# A nanobody against the Fic protein of Desulfitobacteriaceae

The target is the filamentation induced by cAMP protein Fic from Desulfitobacteriaceae.

Target sequence: MSKIRSILDQQYPHFDHEKYPTVYEKAAMLWYFLTKNHCFVDGNKRVGFYAASILLKINGYSDNVDDDEAYAKAIQISCSQLTGKALDTYILELSHWLKERFPK

Starting nanobody, numbered sequentially like the target: QVQLQESGGGLVQAGGSLRLSCAVSGSTVSDFFIDWYRQAPGKQRELVASLFTDGSTFYADSVKGRFTITRDNAKNTVYLQMNSLKPEDTAVYYCHAFTRPDDDYGTLLRYWGQGTQVTVSS

Every structure and outcome here reflects a computational prediction, not a laboratory measurement.

## CDR2 and CDR3

Trial 1 made two replacements in the starting binder, which served as the first parent, or best design so far: Asp54→Trp and Arg100→Lys. In CDR2, Asp54 had grazed target Gln81 and Leu82. In CDR3, Arg100 had formed a salt bridge with target Asp88, a backbone hydrogen bond with Lys85, and packing contacts with Lys85 and Thr89. Predicted binding was greatly weakened, and no reliable complex emerged. Lysine keeps the charge but lacks arginine's broad hydrogen-bonding group, and tryptophan adds much bulk, so either could have been responsible.

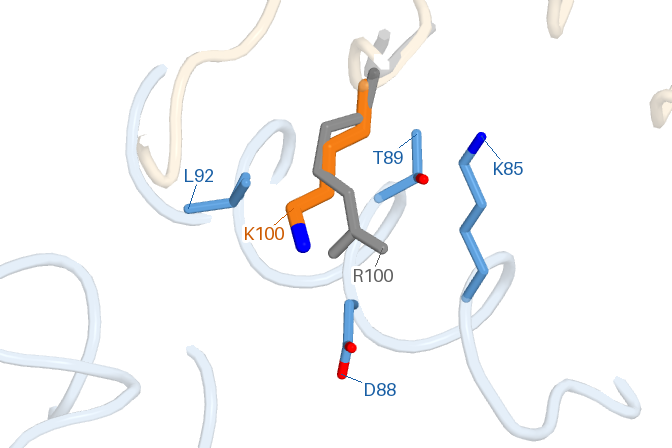
Arg100→Lys beside target Lys85, Asp88 and Thr89, with the old side chain gray, the new one orange and target residues blue. Dashes in these pictures mark polar contacts in a single prediction; only those that persist from model to model count as bonds in the text.

Trial 2 combined Ser50→Arg in CDR2 with Tyr105→Trp in CDR3. Ser50 had hydrogen-bonded to target Gln76, and Tyr105 had rested against Lys19. With these replacements, predicted affinity fell sharply, and the binder's placement became uncertain. Arginine may have been too long for a space that suited serine, although the tryptophan could also have interfered.

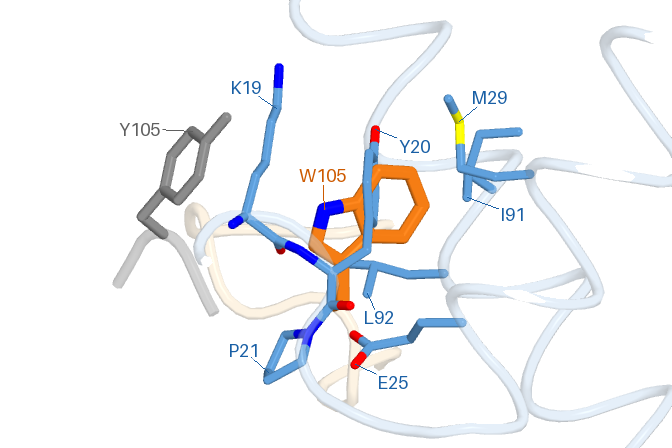
Tyr105→Trp laid onto the parent's pose, near target Lys19, Pro21 and Glu25.

Trial 3 introduced Phe98→Met and Arg100→Glu, both in CDR3. Phe98 had packed against target Thr89, Tyr90 and Glu93, near Arg100's bridge to Asp88. The variant was predicted to underperform the parent. It docked differently, with Met98 against target Tyr50 and Ile54, and Glu100 touching Ser2 and Lys3 and hydrogen-bonding to the latter's backbone. A negative charge facing Asp88 plausibly disfavored the original site.

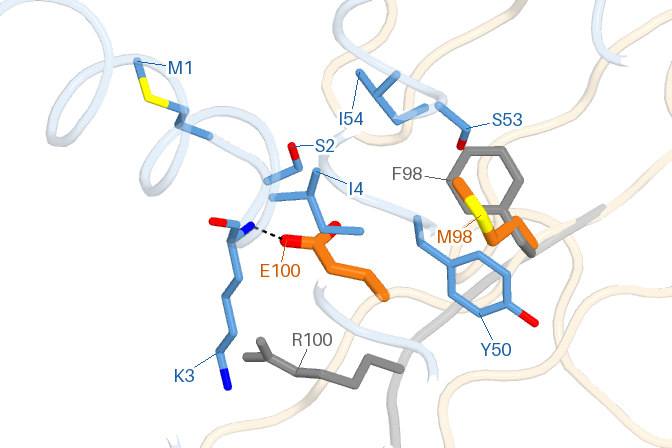
Arg100→Glu and Phe98→Met, with the old binder laid onto the new pose, near target Ser2, Lys3, Tyr50 and Ile54.

## The aromatic contacts and the CDR3 loop

Trial 4 paired Phe33→Ile in CDR1 with Leu108→Asn in CDR3. Phe33 had nestled among target Leu82, Ala86, Thr89 and Tyr90, while Leu108 had lain against Leu92, Glu93 and His96. Modeling suggested much looser binding and gave no dependable pose. A smaller side chain and a polar one probably eroded two patches of nonpolar packing at once.

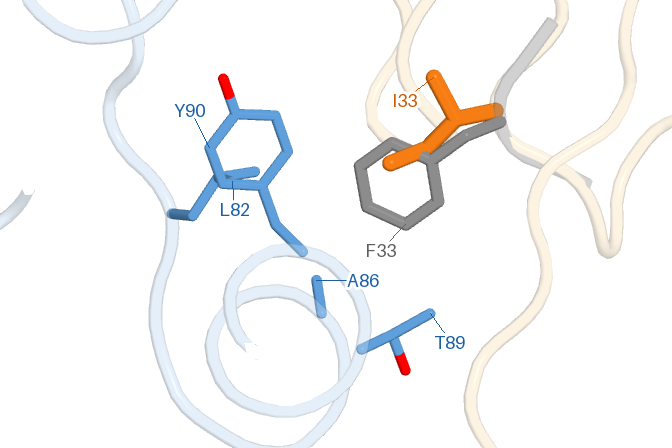
Phe33→Ile laid onto the parent's pose, among target Leu82, Ala86, Thr89 and Tyr90.

Trial 5 tested Phe52→Ile and Arg100→Gly. Phe52, in CDR2, had covered target Gln76, Ser80, Leu82 and Tyr90, and Arg100 had engaged Lys85, Asp88 and Thr89. The prediction was for far weaker binding, with no trustworthy arrangement of the chains. Isoleucine lacks a flat ring and glycine has no side chain, so lost contact surface was a likely cause.

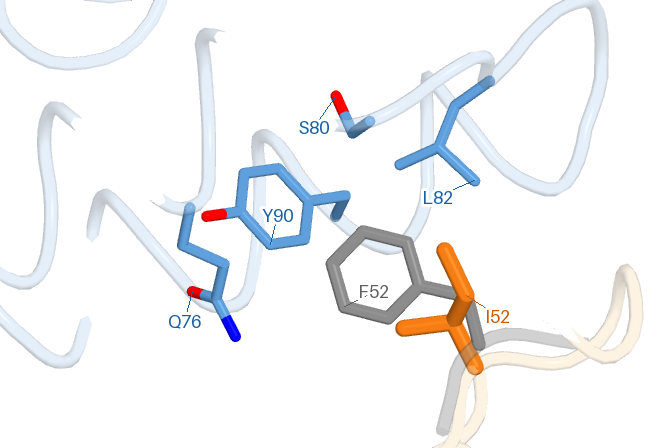
Phe52→Ile beside target Gln76, Ser80, Leu82 and Tyr90.

Trial 6 altered CDR3 with Asp102→Ser and Tyr105→Gln. Asp102 had formed a salt bridge with target Lys85, and Tyr105 had leaned on Lys19. Predicted affinity rose, and this variant became the parent. Ser102 only brushed Lys85, and Gln105 had no consistent partner. These contacts did not explain the gain, but they suggested that neither original interaction was essential.

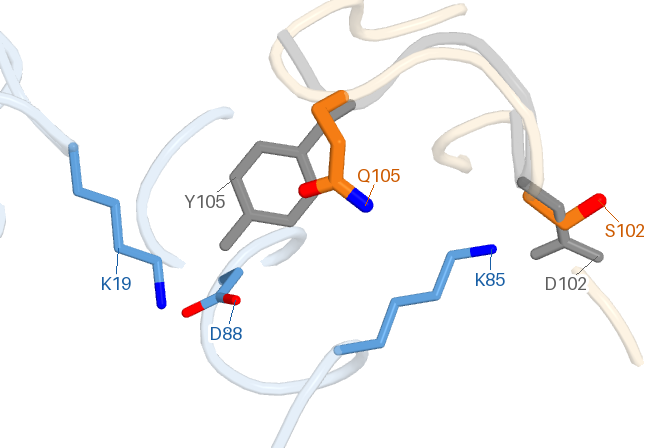
Tyr105→Gln and Asp102→Ser near target Lys19, Lys85 and Asp88.

Trial 7 made Phe33→Leu and Phe98→Tyr. Both original rings had touched target Thr89 and Tyr90, with Phe33 also reaching Leu82 and Ala86, and Phe98 reaching Glu93. The variant was expected to fall far short of the parent and could not be placed reliably. Leucine may have filled Phe33's space poorly, though this trial could not separate that effect from the added hydroxyl.

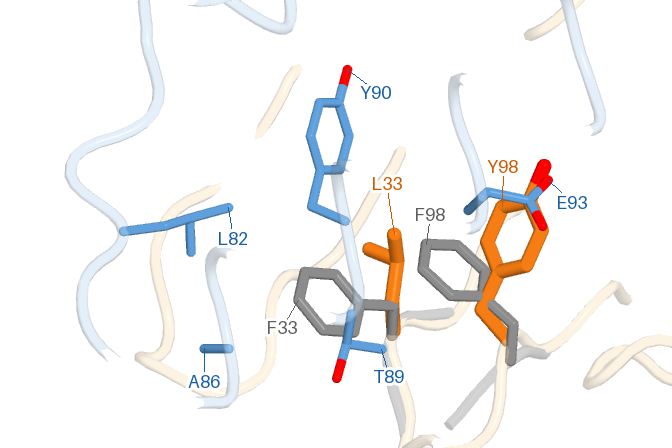
Phe98→Tyr and Phe33→Leu laid onto the parent's pose, near target Leu82, Thr89, Tyr90 and Glu93.

## The target helix that begins near Lys85

Trial 8 combined Leu108→Arg and Arg110→Tyr in CDR3. Leu108 had packed on target Leu92, Glu93 and His96, while Arg110 had touched His96 and formed salt bridges with Glu93 and Glu100. The calculation suggested much looser binding and left the docking unresolved. Putting a charge against Leu92 while removing the neighboring bridges may have been too disruptive.

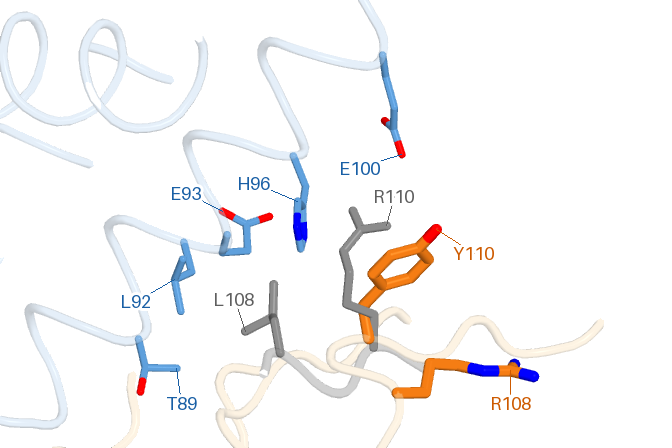
Arg110→Tyr and Leu108→Arg beside target Leu92, Glu93, His96 and Glu100.

Trial 9 introduced Asp54→Leu and Arg100→Asn. In this parent, Asp54 had touched target Leu82, and Arg100 had contacted Leu92 as well as Lys85, Asp88 and Thr89. Computed binding was severely weakened, with no convincing complex. Asparagine may have fitted the helix poorly, or CDR2 may have needed its aspartate to hold its shape.

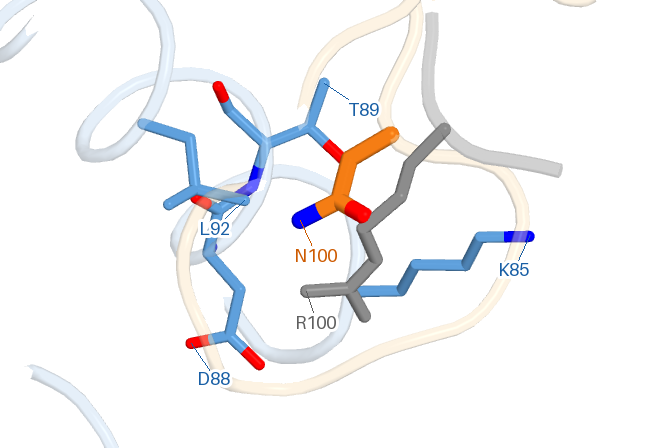
Arg100→Asn laid onto the parent's pose, near target Lys85, Asp88, Thr89 and Leu92.

Trial 10 tested Phe33→Met and Arg100→Trp, at positions that had both packed against target Thr89, with Phe33 also meeting Tyr90 and Arg100 bridging to Asp88. Predicted affinity dropped steeply, and no pose was credible. Flexible methionine may have been a poor substitute for a rigid ring, and tryptophan may have crowded the helix.

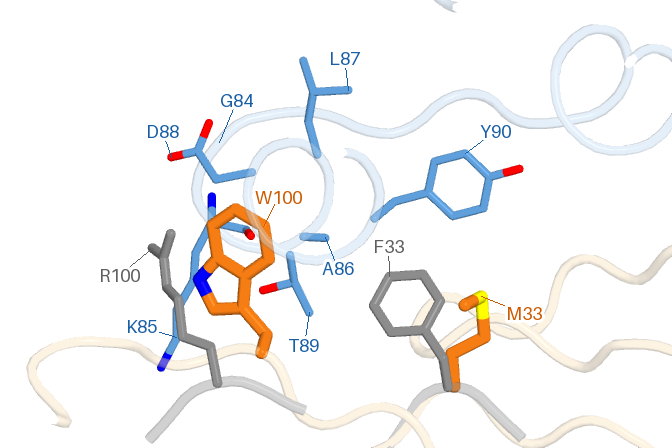
Arg100→Trp and Phe33→Met laid onto the parent's pose, beside the target stretch from Gly84 to Tyr90.

Trial 11 paired Asp35→Leu with Arg110→Lys. Asp35, in CDR1, had lightly touched target Gln76, and Arg110 had engaged Glu93, His96 and Glu100. The variant was predicted to trail the parent badly, and its position was uncertain. Since lysine preserved the charge, lost polarity at position 35 was a possible cause, but the replacements were not tested apart.

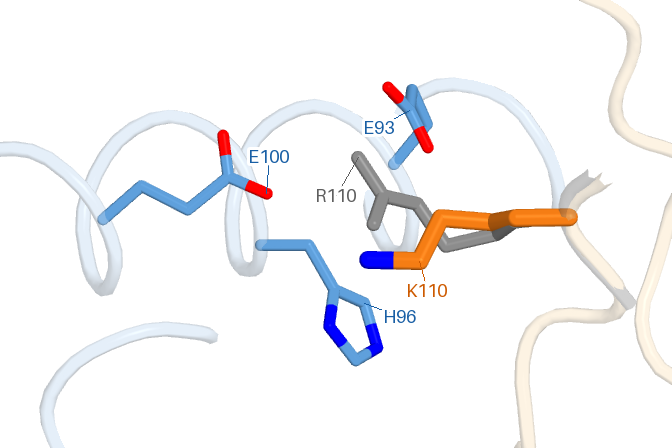
Arg110→Lys laid onto the parent's pose, near target Glu93, His96 and Glu100.

Trial 12 made Arg100→Thr and Arg110→Leu, removing the side chains that had bridged to target Asp88, Glu93 and Glu100. The modeled complex suggested tighter binding, and the variant became the parent. Thr100 kept the backbone hydrogen bond to Lys85 and the packing on Thr89, and added hydrogen bonds to both. Leu110 lay against target His96. Short-range bonding and packing apparently outweighed the lost salt bridges, even though binder Asp35 now sat near the like-charged target Glu93.

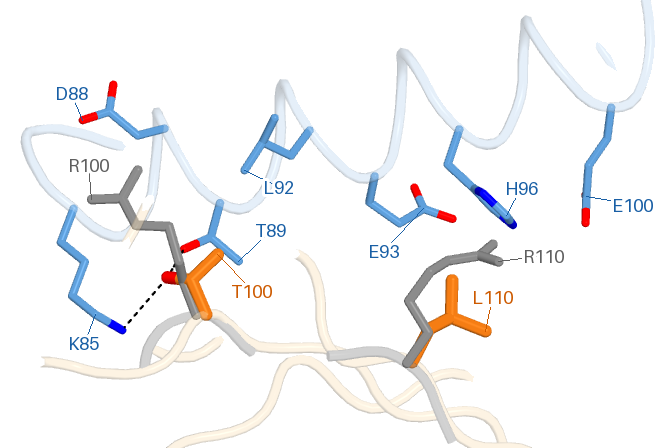
Arg100→Thr and Arg110→Leu along target Lys85, Asp88, Thr89, Glu93, His96 and Glu100.

Trial 13 combined Phe33→Leu, Phe98→Tyr and Leu108→Ile. The two rings had shared target Thr89 and Tyr90, and Leu108 had covered Leu92, Glu93 and His96. Binding was predicted to be far weaker, with no settled pose. This echoed trial 7, so the shared pair could have accounted for the loss without any effect of isoleucine.

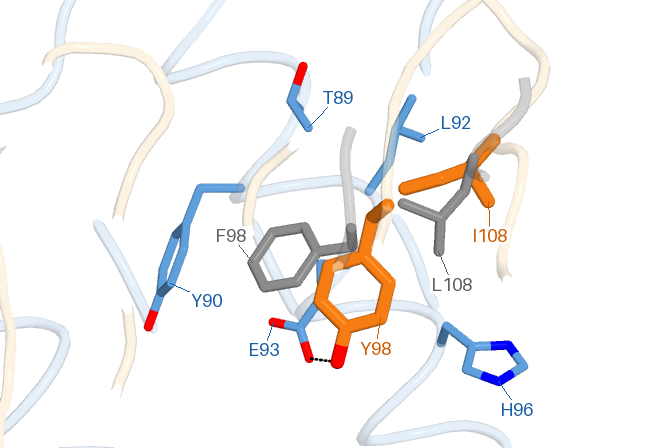
Leu108→Ile and Phe98→Tyr beside target Thr89, Tyr90, Leu92, Glu93 and His96.

Trial 14 introduced Thr100→Arg, Gln105→Ser and Leu110→Tyr. Thr100 had hydrogen-bonded to target Lys85 and Thr89, Gln105 had by now come to rest on Lys85, and Leu110 had touched His96. Expected affinity fell. Arg100 packed on Thr89 without recovering its salt bridge, and Ser105 merely grazed Leu92. Tyr110 hydrogen-bonded to target Glu93 and His96, and binder Asp103 gained a bridge to Lys85. These additions apparently failed to offset the loss of Thr100's hydrogen bonds and of Phe98's contact with Tyr90.

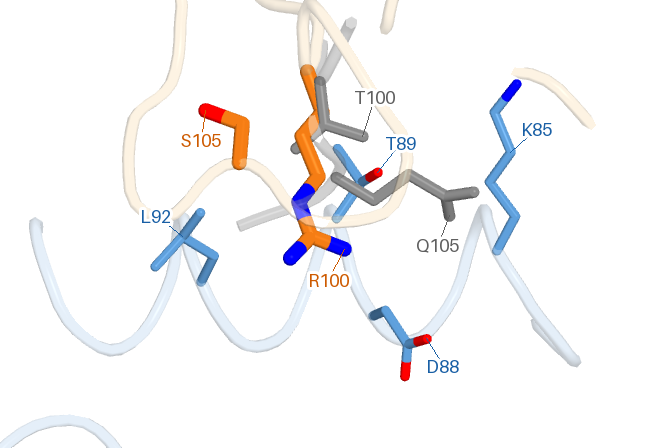
Thr100→Arg and Gln105→Ser near target Lys85, Asp88, Thr89 and Leu92.

## The center and edges of the site

Trial 15 tested Phe33→Ser, Thr57→Tyr and Thr107→Leu. Phe33 had occupied the patch around target Leu82 and Tyr90, Thr57 in CDR2 had lacked a regular partner, and Thr107 in CDR3 had skimmed Leu92. The variant was predicted to bind far less well than the parent and found no reliable placement. Stripping the ring from position 33 was the likeliest cause, since the other positions had contributed little contact.

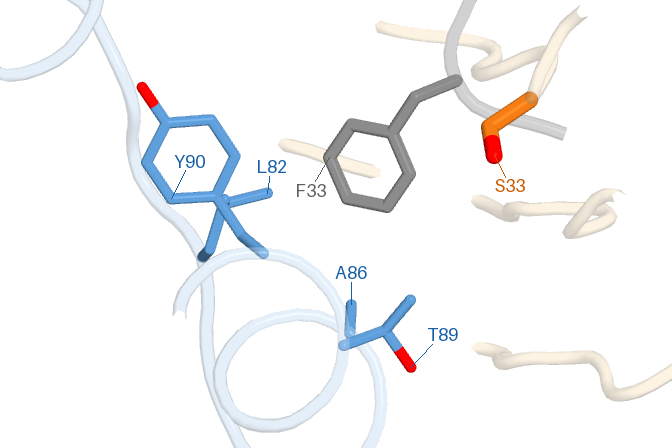
Phe33→Ser among target Leu82, Ala86, Thr89 and Tyr90.

Trial 16 made Ser56→Gly, Phe98→Tyr and Gly106→Arg. Ser56 in CDR2 had made no lasting contact, Phe98 had packed on target Thr89, Tyr90 and Glu93, and Gly106 in CDR3 had just reached Leu92. Modeling suggested tighter binding, and this variant became the parent.

Gly56 remained free of the target, and Tyr98 kept the same three partners. Arg106 formed a salt bridge with target Glu25, hydrogen-bonded to the backbone of Lys19 and packed on Pro21. Binder Phe52 and Phe58 also gained contact with Cys79, and framework Leu47 with Gln76. Arginine's reach to a new patch plausibly helped, though it was not tested alone. The tolerance of Tyr98 also pointed toward Leu33 as the difficulty in trials 7 and 13.

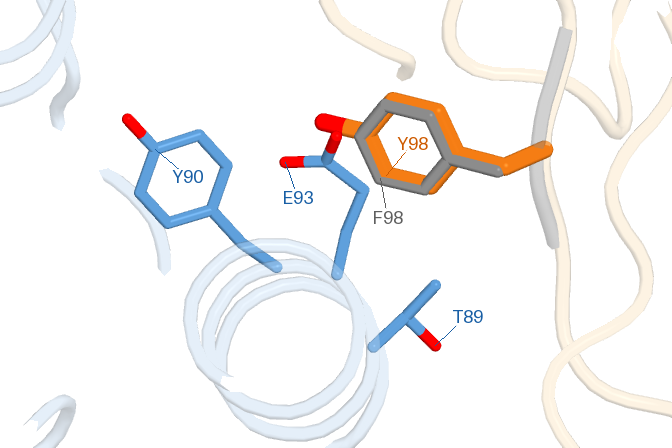
Phe98→Tyr against target Thr89, Tyr90 and Glu93.

Trial 17 paired Phe52→Leu with Thr100→Tyr. Phe52 had lain over target Gln76, Cys79 and Ser80, and Thr100 had hydrogen-bonded to Lys85 and Thr89. Predicted binding was much weakened, and the docking became indeterminate. Leucine probably covered less surface, while tyrosine's hydroxyl would lie too far out to mimic threonine's.

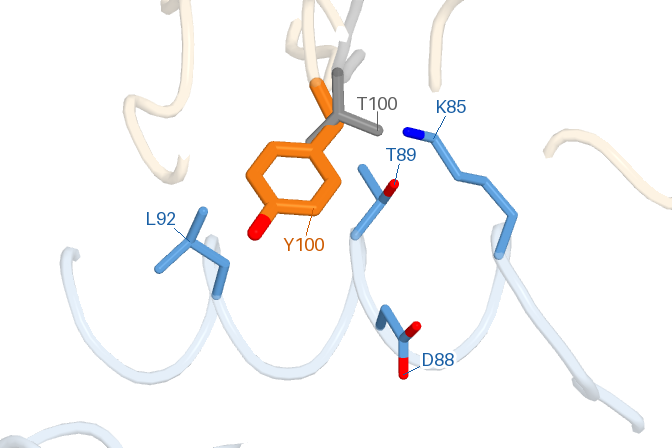
Thr100→Tyr near target Lys85, Asp88, Thr89 and Leu92.

Trial 18 combined Asp54→Trp, Thr100→Leu and Gln105→Lys. Asp54 had brushed target Gln81 and Leu82, Thr100 had bonded to Lys85 and Thr89, and Gln105 had packed on Lys85. Computed affinity fell heavily, leaving no dependable complex. Leucine's lack of a hydroxyl, a new positive charge near Lys85 and tryptophan's bulk could each have contributed.

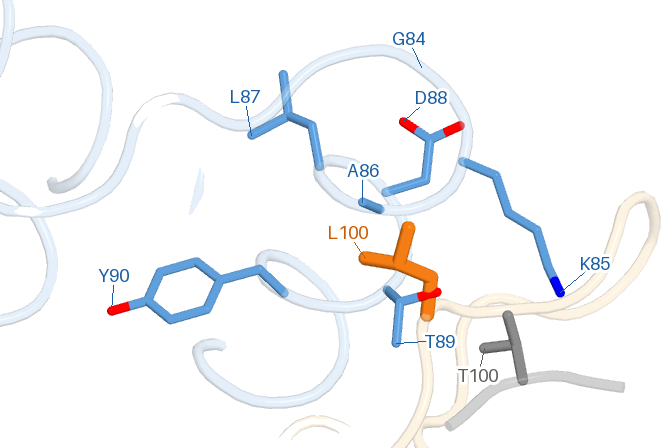
Thr100→Leu laid onto the parent's pose, beside the target stretch from Gly84 to Tyr90.

Trial 19 introduced Phe33→Gly and Phe52→Tyr. Phe33 had contacted target Leu82, Ala86, Thr89 and Tyr90, and Phe52 had contacted Gln76, Cys79 and Ser80. The variant was predicted to underperform the parent by a wide margin, with no clear pose. The gap left by glycine may have been enough to cause this, so the effect of Tyr52 remained unknown.

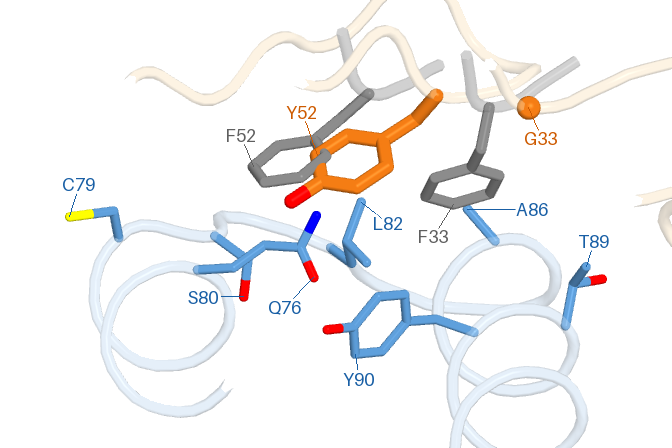
Phe52→Tyr and Phe33→Gly near target Gln76, Cys79, Ser80, Leu82 and Tyr90.

## The interface as a whole

The best design came from trial 16. It carried Ser56→Gly, Phe98→Tyr, Arg100→Thr, Asp102→Ser, Tyr105→Gln, Gly106→Arg and Arg110→Leu, and was predicted to bind far better than the starting nanobody, with a confidently modeled interface.

Its sequence: QVQLQESGGGLVQAGGSLRLSCAVSGSTVSDFFIDWYRQAPGKQRELVASLFTDGGTFYADSVKGRFTITRDNAKNTVYLQMNSLKPEDTAVYYCHAYTTPSDDQRTLLLYWGQGTQVTVSS

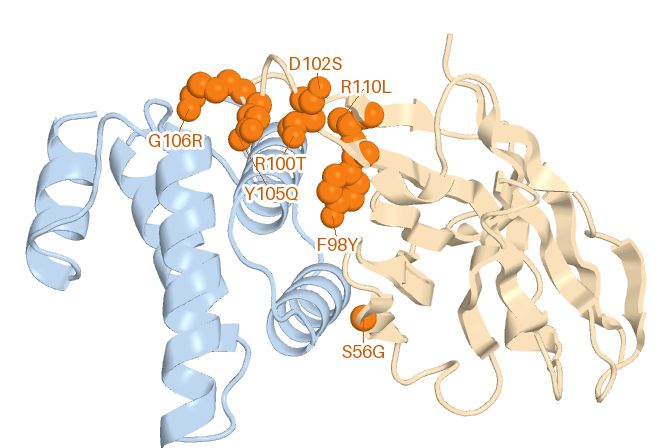
The final complex, with the target pale blue, the binder pale orange and side chains that differ from the start as orange spheres.

The predictions favored an aromatic core: binder Phe33 against target Leu82, Ala86, Thr89 and Tyr90, Phe52 and Phe58 over Gln76 and Cys79, and tyrosine or phenylalanine at position 98 against Thr89, Tyr90 and Glu93. Around it, the best design placed small polar side chains, with Asp35 and Ser50 hydrogen-bonding to target Gln76, and Thr100 to Lys85 and Thr89. Leucines at binder positions 108 and 110 covered the helix around target His96, and the long, positive Arg106 reached Glu25.

The predictions disfavored every variant that replaced binder Phe33, Phe52 or Leu108, as well as those with a bulky hydrophobic residue at position 54 or a ring or negative charge at position 100, although each such replacement came with others. The original salt bridges proved dispensable in the models, which favored preserving close packing and short hydrogen bonds over maximizing charge pairs.